The target is an HNH nuclease domain-containing protein from the Terrabacteria group.

Target sequence: MDPQTGYAFIKRVGHPEAKSRGWGYEHRIVMSDHLGRPLWPDENVHHINGVRDDNRIENLELWSKSQPCGQRVEDKLAWALEIIERYKGDPYVVERREAKRKLKAVPS

Starting nanobody, numbered sequentially along the chain: QVQLVESGGALVQPGGSLRLSCAASGFTVYDYSMRWYRQAPGKEREWVAGMLKGTGVASYEDSVKGRFTISRDDARNTVYLQMNSLKPEDTAVYYCNVYIDEDYWGQGTQVTVSS

Modelled complex:
Amino acid sequence: MDPQTGYAFIKRVGHPEAKSRGWGYEHRIVMSDHLGRPLWPDENVHHINGVRDDNRIENLELWSKSQPCGQRVEDKLAWALEIIERYKGDPYVVERREAKRKLKAVPS
Amino acid sequence: QVQLVESGGALVQPGGSLRLSCAASGFTVYDYSMRWYRQAPGKEREWVAGMLKGTGVASYEDSVKGRFTISRDDARNTVYLQMNSLKPEDTAVYYCNVYIDEDYWGQGTQVTVSS
Repeated sequence: MDPQTGYAFIKRVGHPEAKSRGWGYEHRIVMSDHLGRPLWPDENVHHINGVRDDNRIENLELWSKSQPCGQRVEDKLAWALEIIERYKGDPYVVERREAKRKLKAVPS
Repeated sequence: QVQLVESGGALVQPGGSLRLSCAASGFTVYDYSMRWYRQAPGKEREWVAGMLKGTGVASYEDSVKGRFTISRDDARNTVYLQMNSLKPEDTAVYYCNVYIDEDYWGQGTQVTVSS
């Protein structure tokens, strides 16, 4: 536990999200384990309820800090195409799409 | 009892292909995200590929993308890594991994790419 931030640290030696001494933020490790992939450097894991050590997967949401290199129209277009390529078919995106589709099918 | 057993490692020439197998017991591979790692001599173990539980959506480390394919046979409770266009830098011990209540690893299978 990091008392200054309230984020939980756990030891997972060899995990992509763990530092050389094997420690890493639990929320990042839990999301990475769930997805079966390391997180991108520009990805953050958000706690939906705001409780920083509540690392149940249902309380975690993947966010991207990615931004265009500049403000020219061509910069924004290049960024948008890169984002589509990165996240088209990504396990997080596919899973969220499937969950949303199932909610629309829930009987009332 | 959770157990993972890798097989299929061999010596191959550059440009060759191999299929690795990870036979699982003590759990159902459909219910957990499965991963392949590799470790070259003198290097840290690195993630190679992963597969999302259920749907089986795959992810790959950049250097293997387009050359390696992870897949799952639910009926045989087995995960595969098809490796094509092999390069000398793919030489490593390959490990299958799952996290349930702790990390479980297989014994590893040696892949050597050399002329």

All structures and binding outcomes here are computed predictions, not measurements.

## Round 1: Leu52, Val57 and Tyr99

Problem: In the binder's CDR2, Leu52 rests against target Leu35 and Pro91, and Val57 against target Pro91 and Val94. In CDR3, Tyr99 lies on target Arg12. How does Leu52Asn/Val57Ala/Tyr99Ser fare?

Solution: It ranks better than the start, and all three mutations carry forward. Asn52 hydrogen-bonds to the backbone of target His34 while still touching Pro91, and Ala57 keeps the valine's partners. Ser99 hydrogen-bonds to target Arg12 and touches Asp33. Binder Lys53 also gains contact with target His34, and binder Thr55 with target Val94 and Glu95. The new hydrogen bonds may help, but no single mutation can be credited.

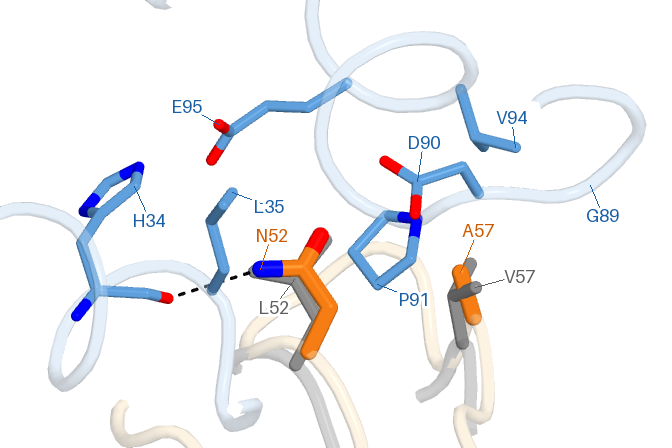
Leu52Asn/Val57Ala near target His34, Leu35, Pro91 and Val94, with old side chains gray, new ones orange and target residues blue. The close-ups each come from a single predicted structure, whose polar contacts are dashed; some don't hold up in repeat predictions, and the text doesn't count them.

## Round 2: Gly50, Asn52 and Lys53

Problem: In CDR2, Gly50 grazes target Gly36, Asn52 bonds to the backbone of target His34, and Lys53 leans on that histidine. What does Gly50Thr/Asn52Ile/Lys53Tyr do?

Solution: It ranks far worse than the best design so far and is dropped. The calculation cannot place it reliably on the target. Isoleucine cannot make the asparagine's side-chain hydrogen bond, and added bulk may crowd the loop, though these effects cannot be separated.

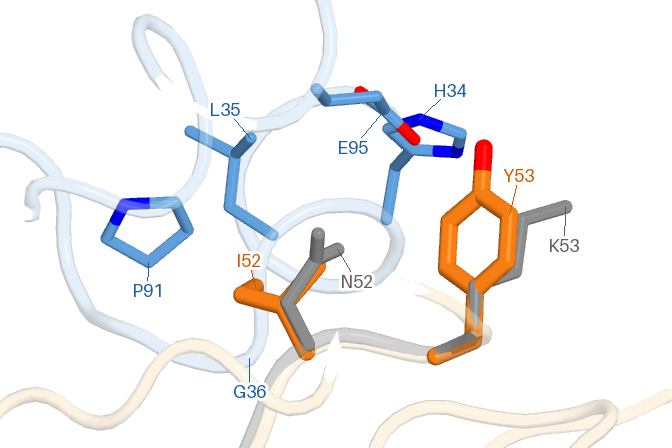
Asn52Ile/Lys53Tyr laid onto the earlier pose, near target His34, Leu35 and Pro91.

## Round 3: Asn52

Problem: Binder Asn52 contacts target His34 and Pro91, with acidic Glu95 nearby. How does Asn52Lys, which adds a positive charge, compare?

Solution: The calculation strongly disfavors it, so Asn52 stays. No dependable binding geometry emerges. Lysine is probably too long, or too costly to pull away from water, for a site bordered by backbone and a proline ring.

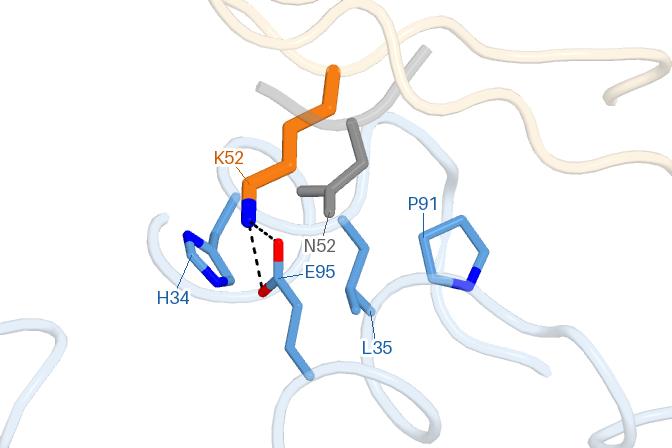
Asn52Lys with target His34, Leu35, Pro91 and Glu95.

## Round 4: Arg35

Problem: Arg35 in CDR1 hydrogen-bonds to the backbone of target Asp33 and touches Gly36. What follows from Arg35Trp?

Solution: The modelled interaction gets stronger, and Trp35 joins the best design so far. It lies against target Pro16, Asp33, Gly36 and Arg37, and the binder shifts. Binder Ser33 gains a hydrogen bond to the backbone of target Gly36. In the framework, Tyr37 moves from target Pro16 to Gly14 and His15, while Trp47 loses its bond to target Gly36 and its contact with Arg37. The broad indole ring plausibly covers this patch better than a flexible arginine.

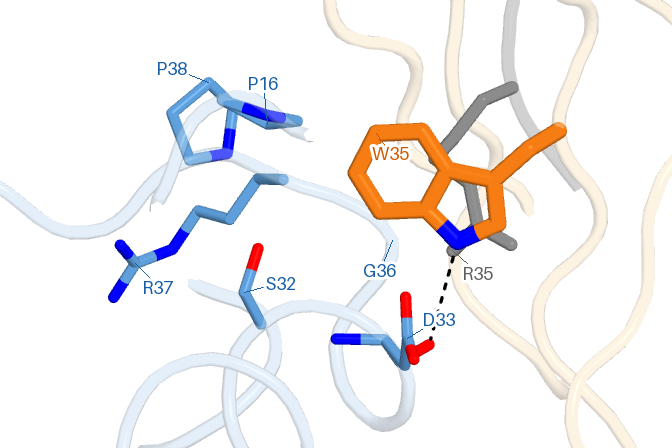
Arg35Trp among target Pro16, Asp33, Gly36 and Arg37.

## Round 5: Trp35, Asn52 and Lys53

Problem: In the shifted pose, binder Asn52 bonds to the backbone of target Leu35. Binder Trp35 reaches from target Pro16 to Arg37, and binder Lys53 still meets target His34. Where does Trp35Arg/Asn52Leu/Lys53Asp rank?

Solution: It ranks far worse and is discarded. The pose moves again, with Arg35 forming a salt bridge to target Asp33 and a hydrogen bond to its backbone. Leu52 touches target His34, Leu35, Pro91 and Glu95, and Asp53 pairs backbone to backbone with target His34. These contacts look reasonable and do not explain so large a drop, though losing the tryptophan's coverage probably contributes.

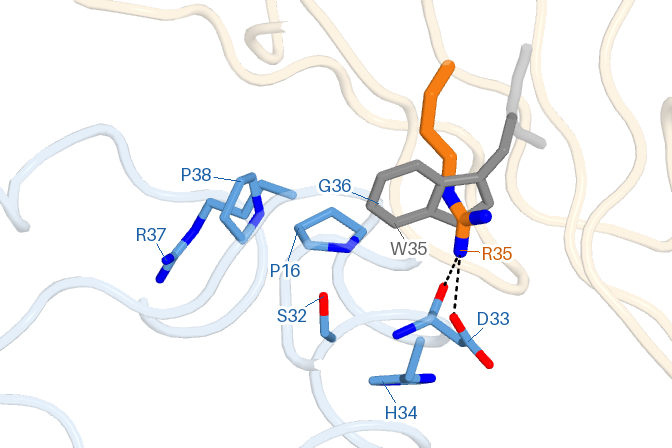
Trp35Arg near target Pro16, Asp33, Gly36 and Arg37.

## Round 6: Lys53, Ala57 and Ser99

Problem: Binder Lys53 contacts target His34, Ala57 just brushes target Pro91, and Ser99 sits against target Asp33. What is the effect of Lys53Ala/Ala57Ser/Ser99Thr?

Solution: The variant underperforms badly in silico and is not kept. Its placement is uncertain, so the cause is too. Alanine may give up the histidine contact, or threonine's extra methyl group may fit poorly beside the aspartate.

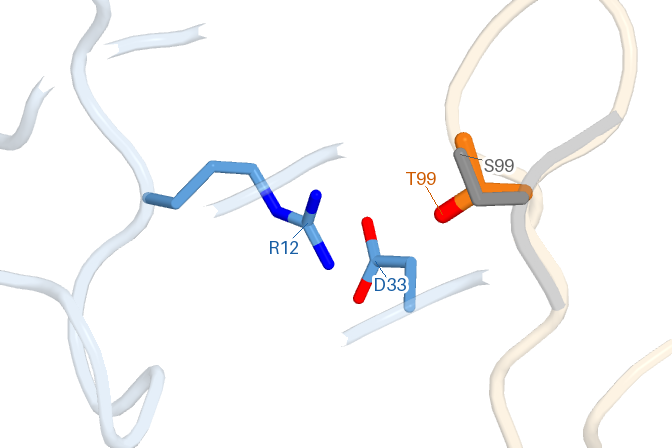
Ser99Thr overlaid on the earlier pose, beside target Arg12 and Asp33.

## Round 7: Trp35, Asn52 and Ala57

Problem: Binder Trp35 covers the patch around target Gly36, Asn52 bonds to target Leu35, and Ala57 lies at the edge of target Pro91. How does Trp35Arg/Asn52Ile/Ala57Val perform?

Solution: The modelled interaction gets weaker, and the best design so far stands. The binder shifts, and Arg35 regains its starting contacts. Ile52 nestles among target His34, Leu35, Pro91 and Glu95, and Val57 reaches target Pro91 and Val94. The added nonpolar contact apparently fails to replace what Trp35 and Asn52 supply. Since Ile52 can be accommodated here, it may not be the sole cause of the result in round 2.

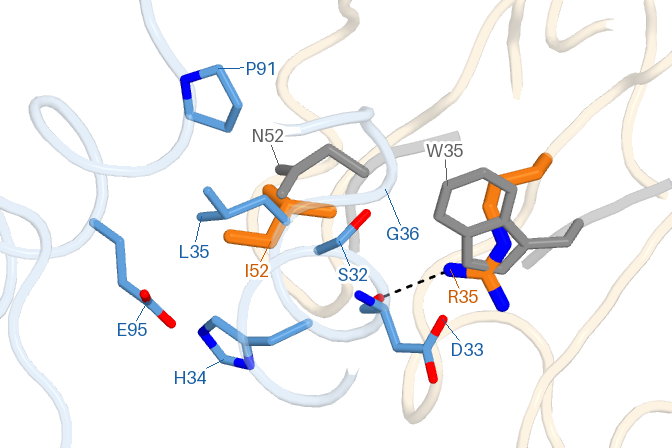
Trp35Arg/Asn52Ile with target Asp33, His34, Leu35, Gly36 and Pro91.

## Round 8: Ser33

Problem: Ser33 in CDR1 hydrogen-bonds to the target backbone at His34 and Gly36. What happens with Ser33Pro?

Solution: It is heavily disfavored by the calculation, and serine remains. Pro33 touches target Gly36 but makes neither bond. Binder Lys53 loses target His34, and binder Ser59 loses target Gly36 and Arg37, although Trp35 picks up target Ser32. Proline has neither a hydroxyl nor a backbone NH to donate, which likely unsettles the surrounding contacts.

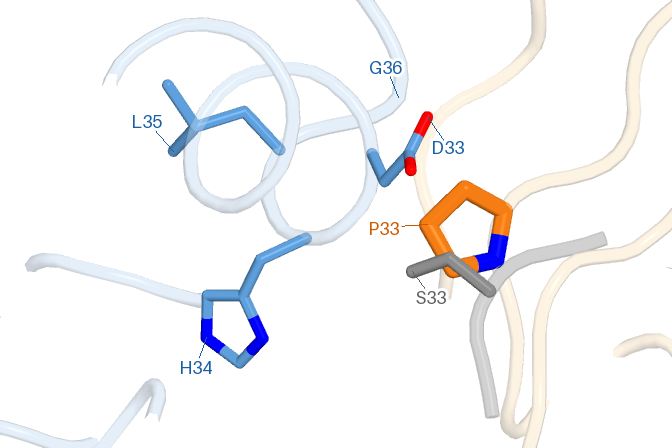
Ser33Pro against target Asp33, His34, Leu35 and Gly36.

## Round 9: Trp35, Asn52 and Ser99

Problem: Binder Trp35 and Ser99 both touch target Asp33, while Asn52 contacts target Leu35 and Pro91. How does the calculation treat Trp35Arg/Asn52Lys/Ser99Tyr?

Solution: It ranks the variant far worse, and none of the mutations is retained. No trustworthy pose is found. Lys52 may be enough to account for this, given round 3, but the two reversions could add to the loss.

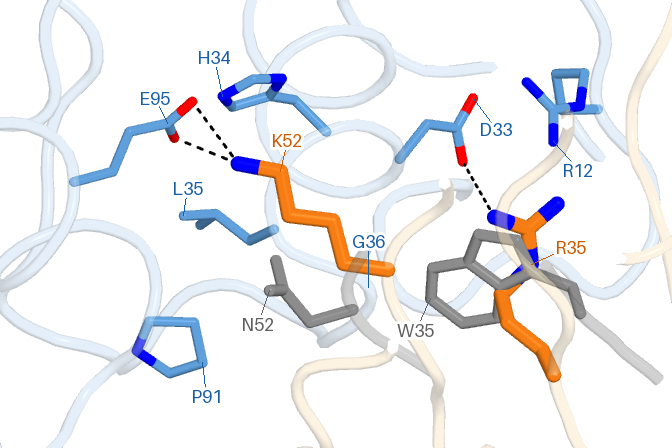
Trp35Arg/Asn52Lys near target Asp33, Leu35, Gly36 and Pro91.

## Round 10: Lys53

Problem: Binder Lys53 lies alongside target His34. What does the swap from a charged chain to a ring in Lys53His bring?

Solution: The ranking is essentially unchanged, so Lys53 stays. His53 keeps the contact with target His34 and adds a hydrogen bond to it, and binder Ala57 settles against target Pro91. The new bond may merely replace one with water, and a full positive charge seems unnecessary here.

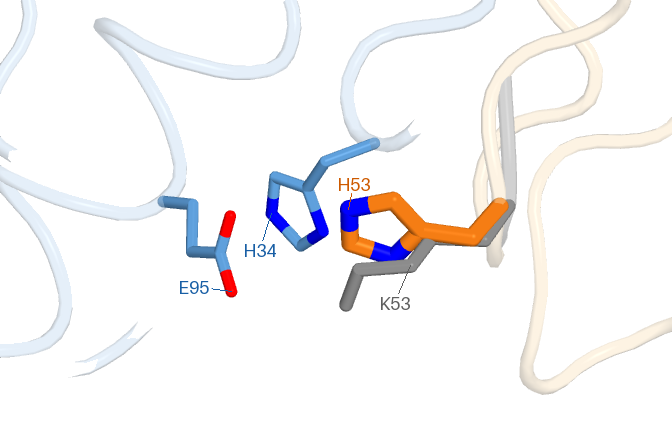
Lys53His beside target His34 and Glu95.

## Round 11: Asn52 with Trp35 present

Problem: Binder Asn52 still touches target Pro91, but its backbone partner is now Leu35 instead of His34. How does Asn52Lys fare in this setting?

Solution: Once more it underperforms by a wide margin in silico and is set aside. With no reliable pose in either background, the mismatch probably lies between lysine and this site itself.

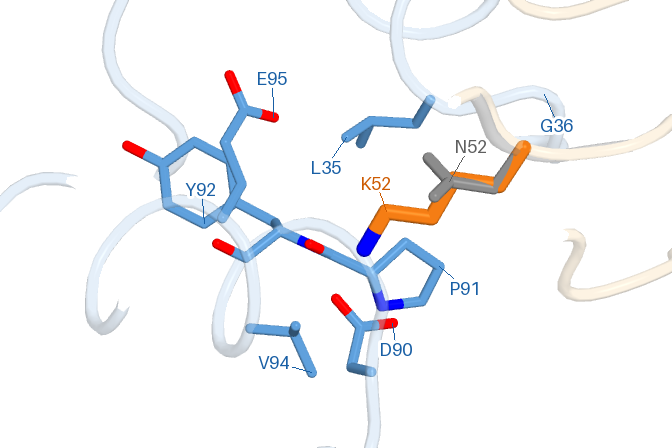
Asn52Lys placed on the earlier pose, near target Leu35, Pro91 and Glu95.

## Round 12: Gly50, Lys53 and Asp103

Problem: Binder Gly50 lightly meets target Gly36, and Lys53 rests on target His34. In CDR3, Asp103 forms a salt bridge with target Arg12. What comes of Gly50Gln/Lys53Ile/Asp103Asn?

Solution: The combination ranks far worse and is left behind. Its position on the target is unresolved. Neutral asparagine cannot keep the salt bridge, and glutamine may need room that glycine does not, but the branched isoleucine could also contribute.

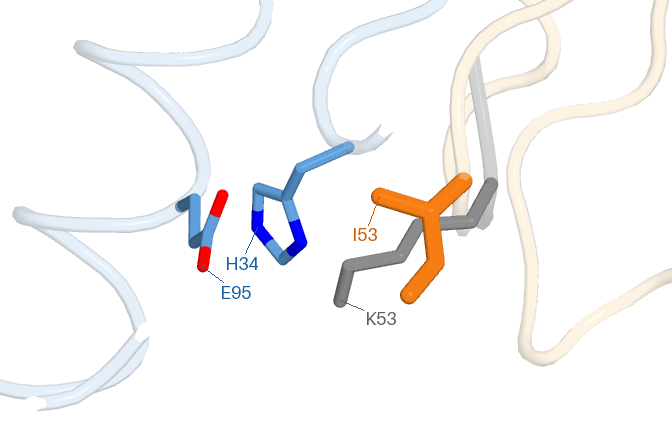
Lys53Ile superimposed on the earlier pose, with target His34 and Glu95.

## Round 13: Ser33, Ser59 and Asp103

Problem: Ser59 in CDR2 touches target Arg37 and, like binder Ser33, bonds to the backbone of target Gly36. Binder Asp103 pairs with target Arg12. How does Ser33Arg/Ser59Leu/Asp103Glu compare?

Solution: The calculation disfavors it sharply, and it is not adopted. No convincing complex is predicted. Glutamate preserves the charge, so replacing the small hydrogen-bonding serines is the likelier cause, although the longer acid is not tested alone.

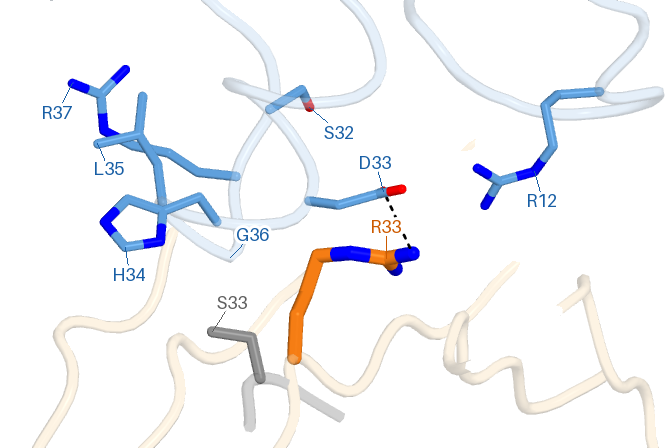
Ser33Arg near target Asp33, His34, Leu35 and Gly36.

## Round 14: Ser33, Gly50 and Ala57

Problem: Binder Ser33 bonds to target His34 and Gly36, while binder Gly50 and Ala57 only skim target Gly36 and Pro91, respectively. What do the larger side chains of Ser33Arg/Gly50Thr/Ala57Val do?

Solution: The variant ranks far below the best design so far, which is kept. Its pose cannot be established. Val57 is compatible with a defined pose in other designs, so suspicion falls on Arg33 and Thr50, either of which might crowd the target backbone.

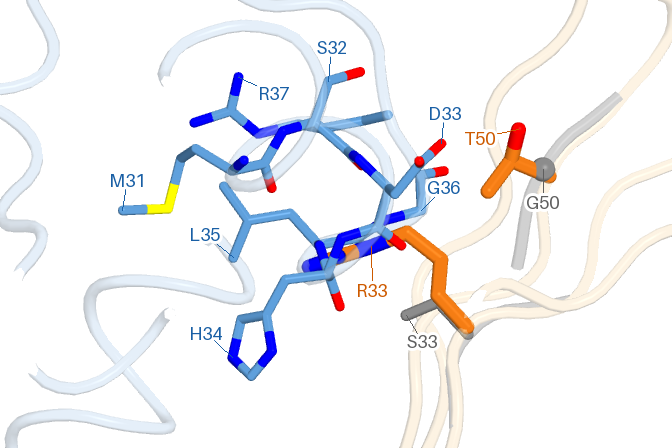
Ser33Arg/Gly50Thr laid onto the earlier pose, along target Met31 to Arg37.

## Round 15: Asp103

Problem: Binder Asp103 both lies against target Arg12 and pairs with its charge. What is the result of Asp103Val?

Solution: It underperforms severely in silico, so the aspartate is retained. The model gives no secure placement. Valine offers nonpolar contact but no negative charge, which suggests that the salt bridge is an important anchor.

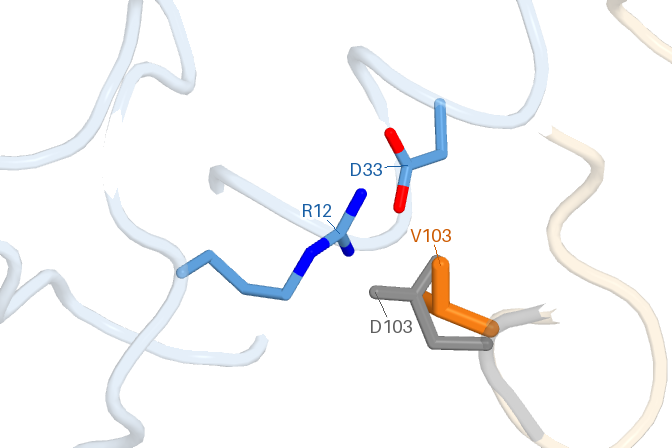
Asp103Val overlaid on the earlier pose, near target Arg12 and Asp33.

## Round 16: Met51

Problem: Met51 in CDR2 makes only glancing contact with target Gly36. Where does Met51Ile rank?

Solution: It ranks about level with the best design so far, and Met51 stays. Ile51 is just as marginal at the interface, while binder Ala57 gains contact with target Pro91. Position 51 probably contributes little directly.

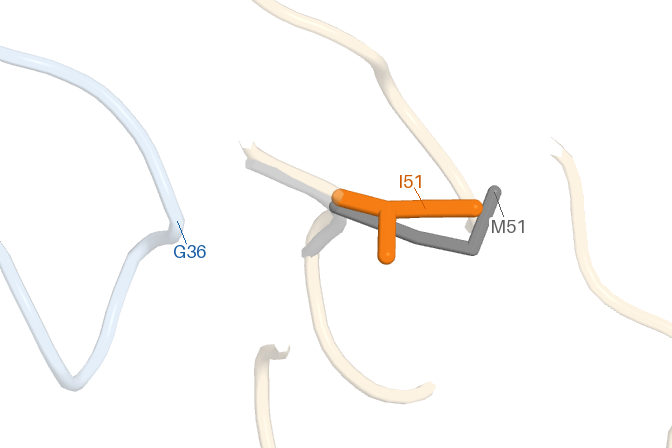
Met51Ile next to target Gly36.

## The best design and what the target wants

The overall best is the round 4 design, Arg35Trp/Leu52Asn/Val57Ala/Tyr99Ser. It ranks far better than the start, and its interface is predicted with moderate confidence.

Final sequence: QVQLVESGGALVQPGGSLRLSCAASGFTVYDYSMWWYRQAPGKEREWVAGMNKGTGAASYEDSVKGRFTISRDDARNTVYLQMNSLKPEDTAVYYCNVSIDEDYWGQGTQVTVSS

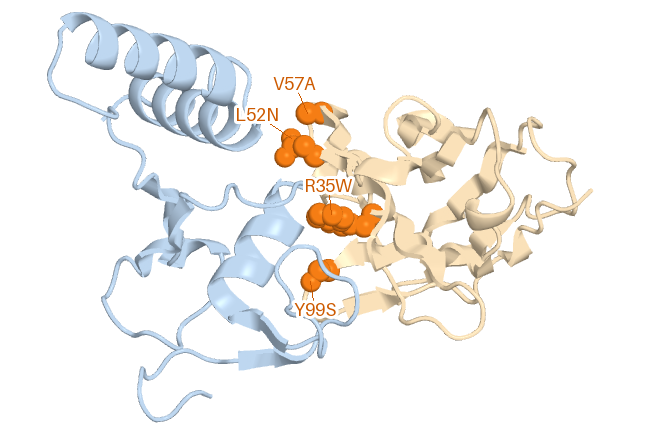
The whole final complex, with the target pale blue, the binder pale orange and the Arg35Trp/Leu52Asn/Val57Ala/Tyr99Ser side chains as orange spheres.

The predictions favor a binder that grips the target backbone from His34 to Gly36, where a helix gives way to a loop, using small polar side chains: Ser33, Asn52 and Ser59. Beside them they favor a broad aromatic ring, Trp35, reaching to target Pro16, and an acid, Asp103, facing target Arg12. Single mutations support the choices at 33, 35, 52 and 103. The case for Gly50, Ala57, Ser59 and Ser99 rests only on combined changes. Framework residues Tyr37, Glu44, Arg45 and Trp47 complete the modelled interface along target Val13 to Pro16, but are never varied.

Histidine at binder position 53 and isoleucine at 51 are tolerated without predicted gain. The calculations argue against lysine at 52, proline at 33, valine in place of the acid at 103 and a return to arginine at 35. More tentatively, they disfavor added bulk at 33, 50 and 59, where the binder lies close to the target backbone.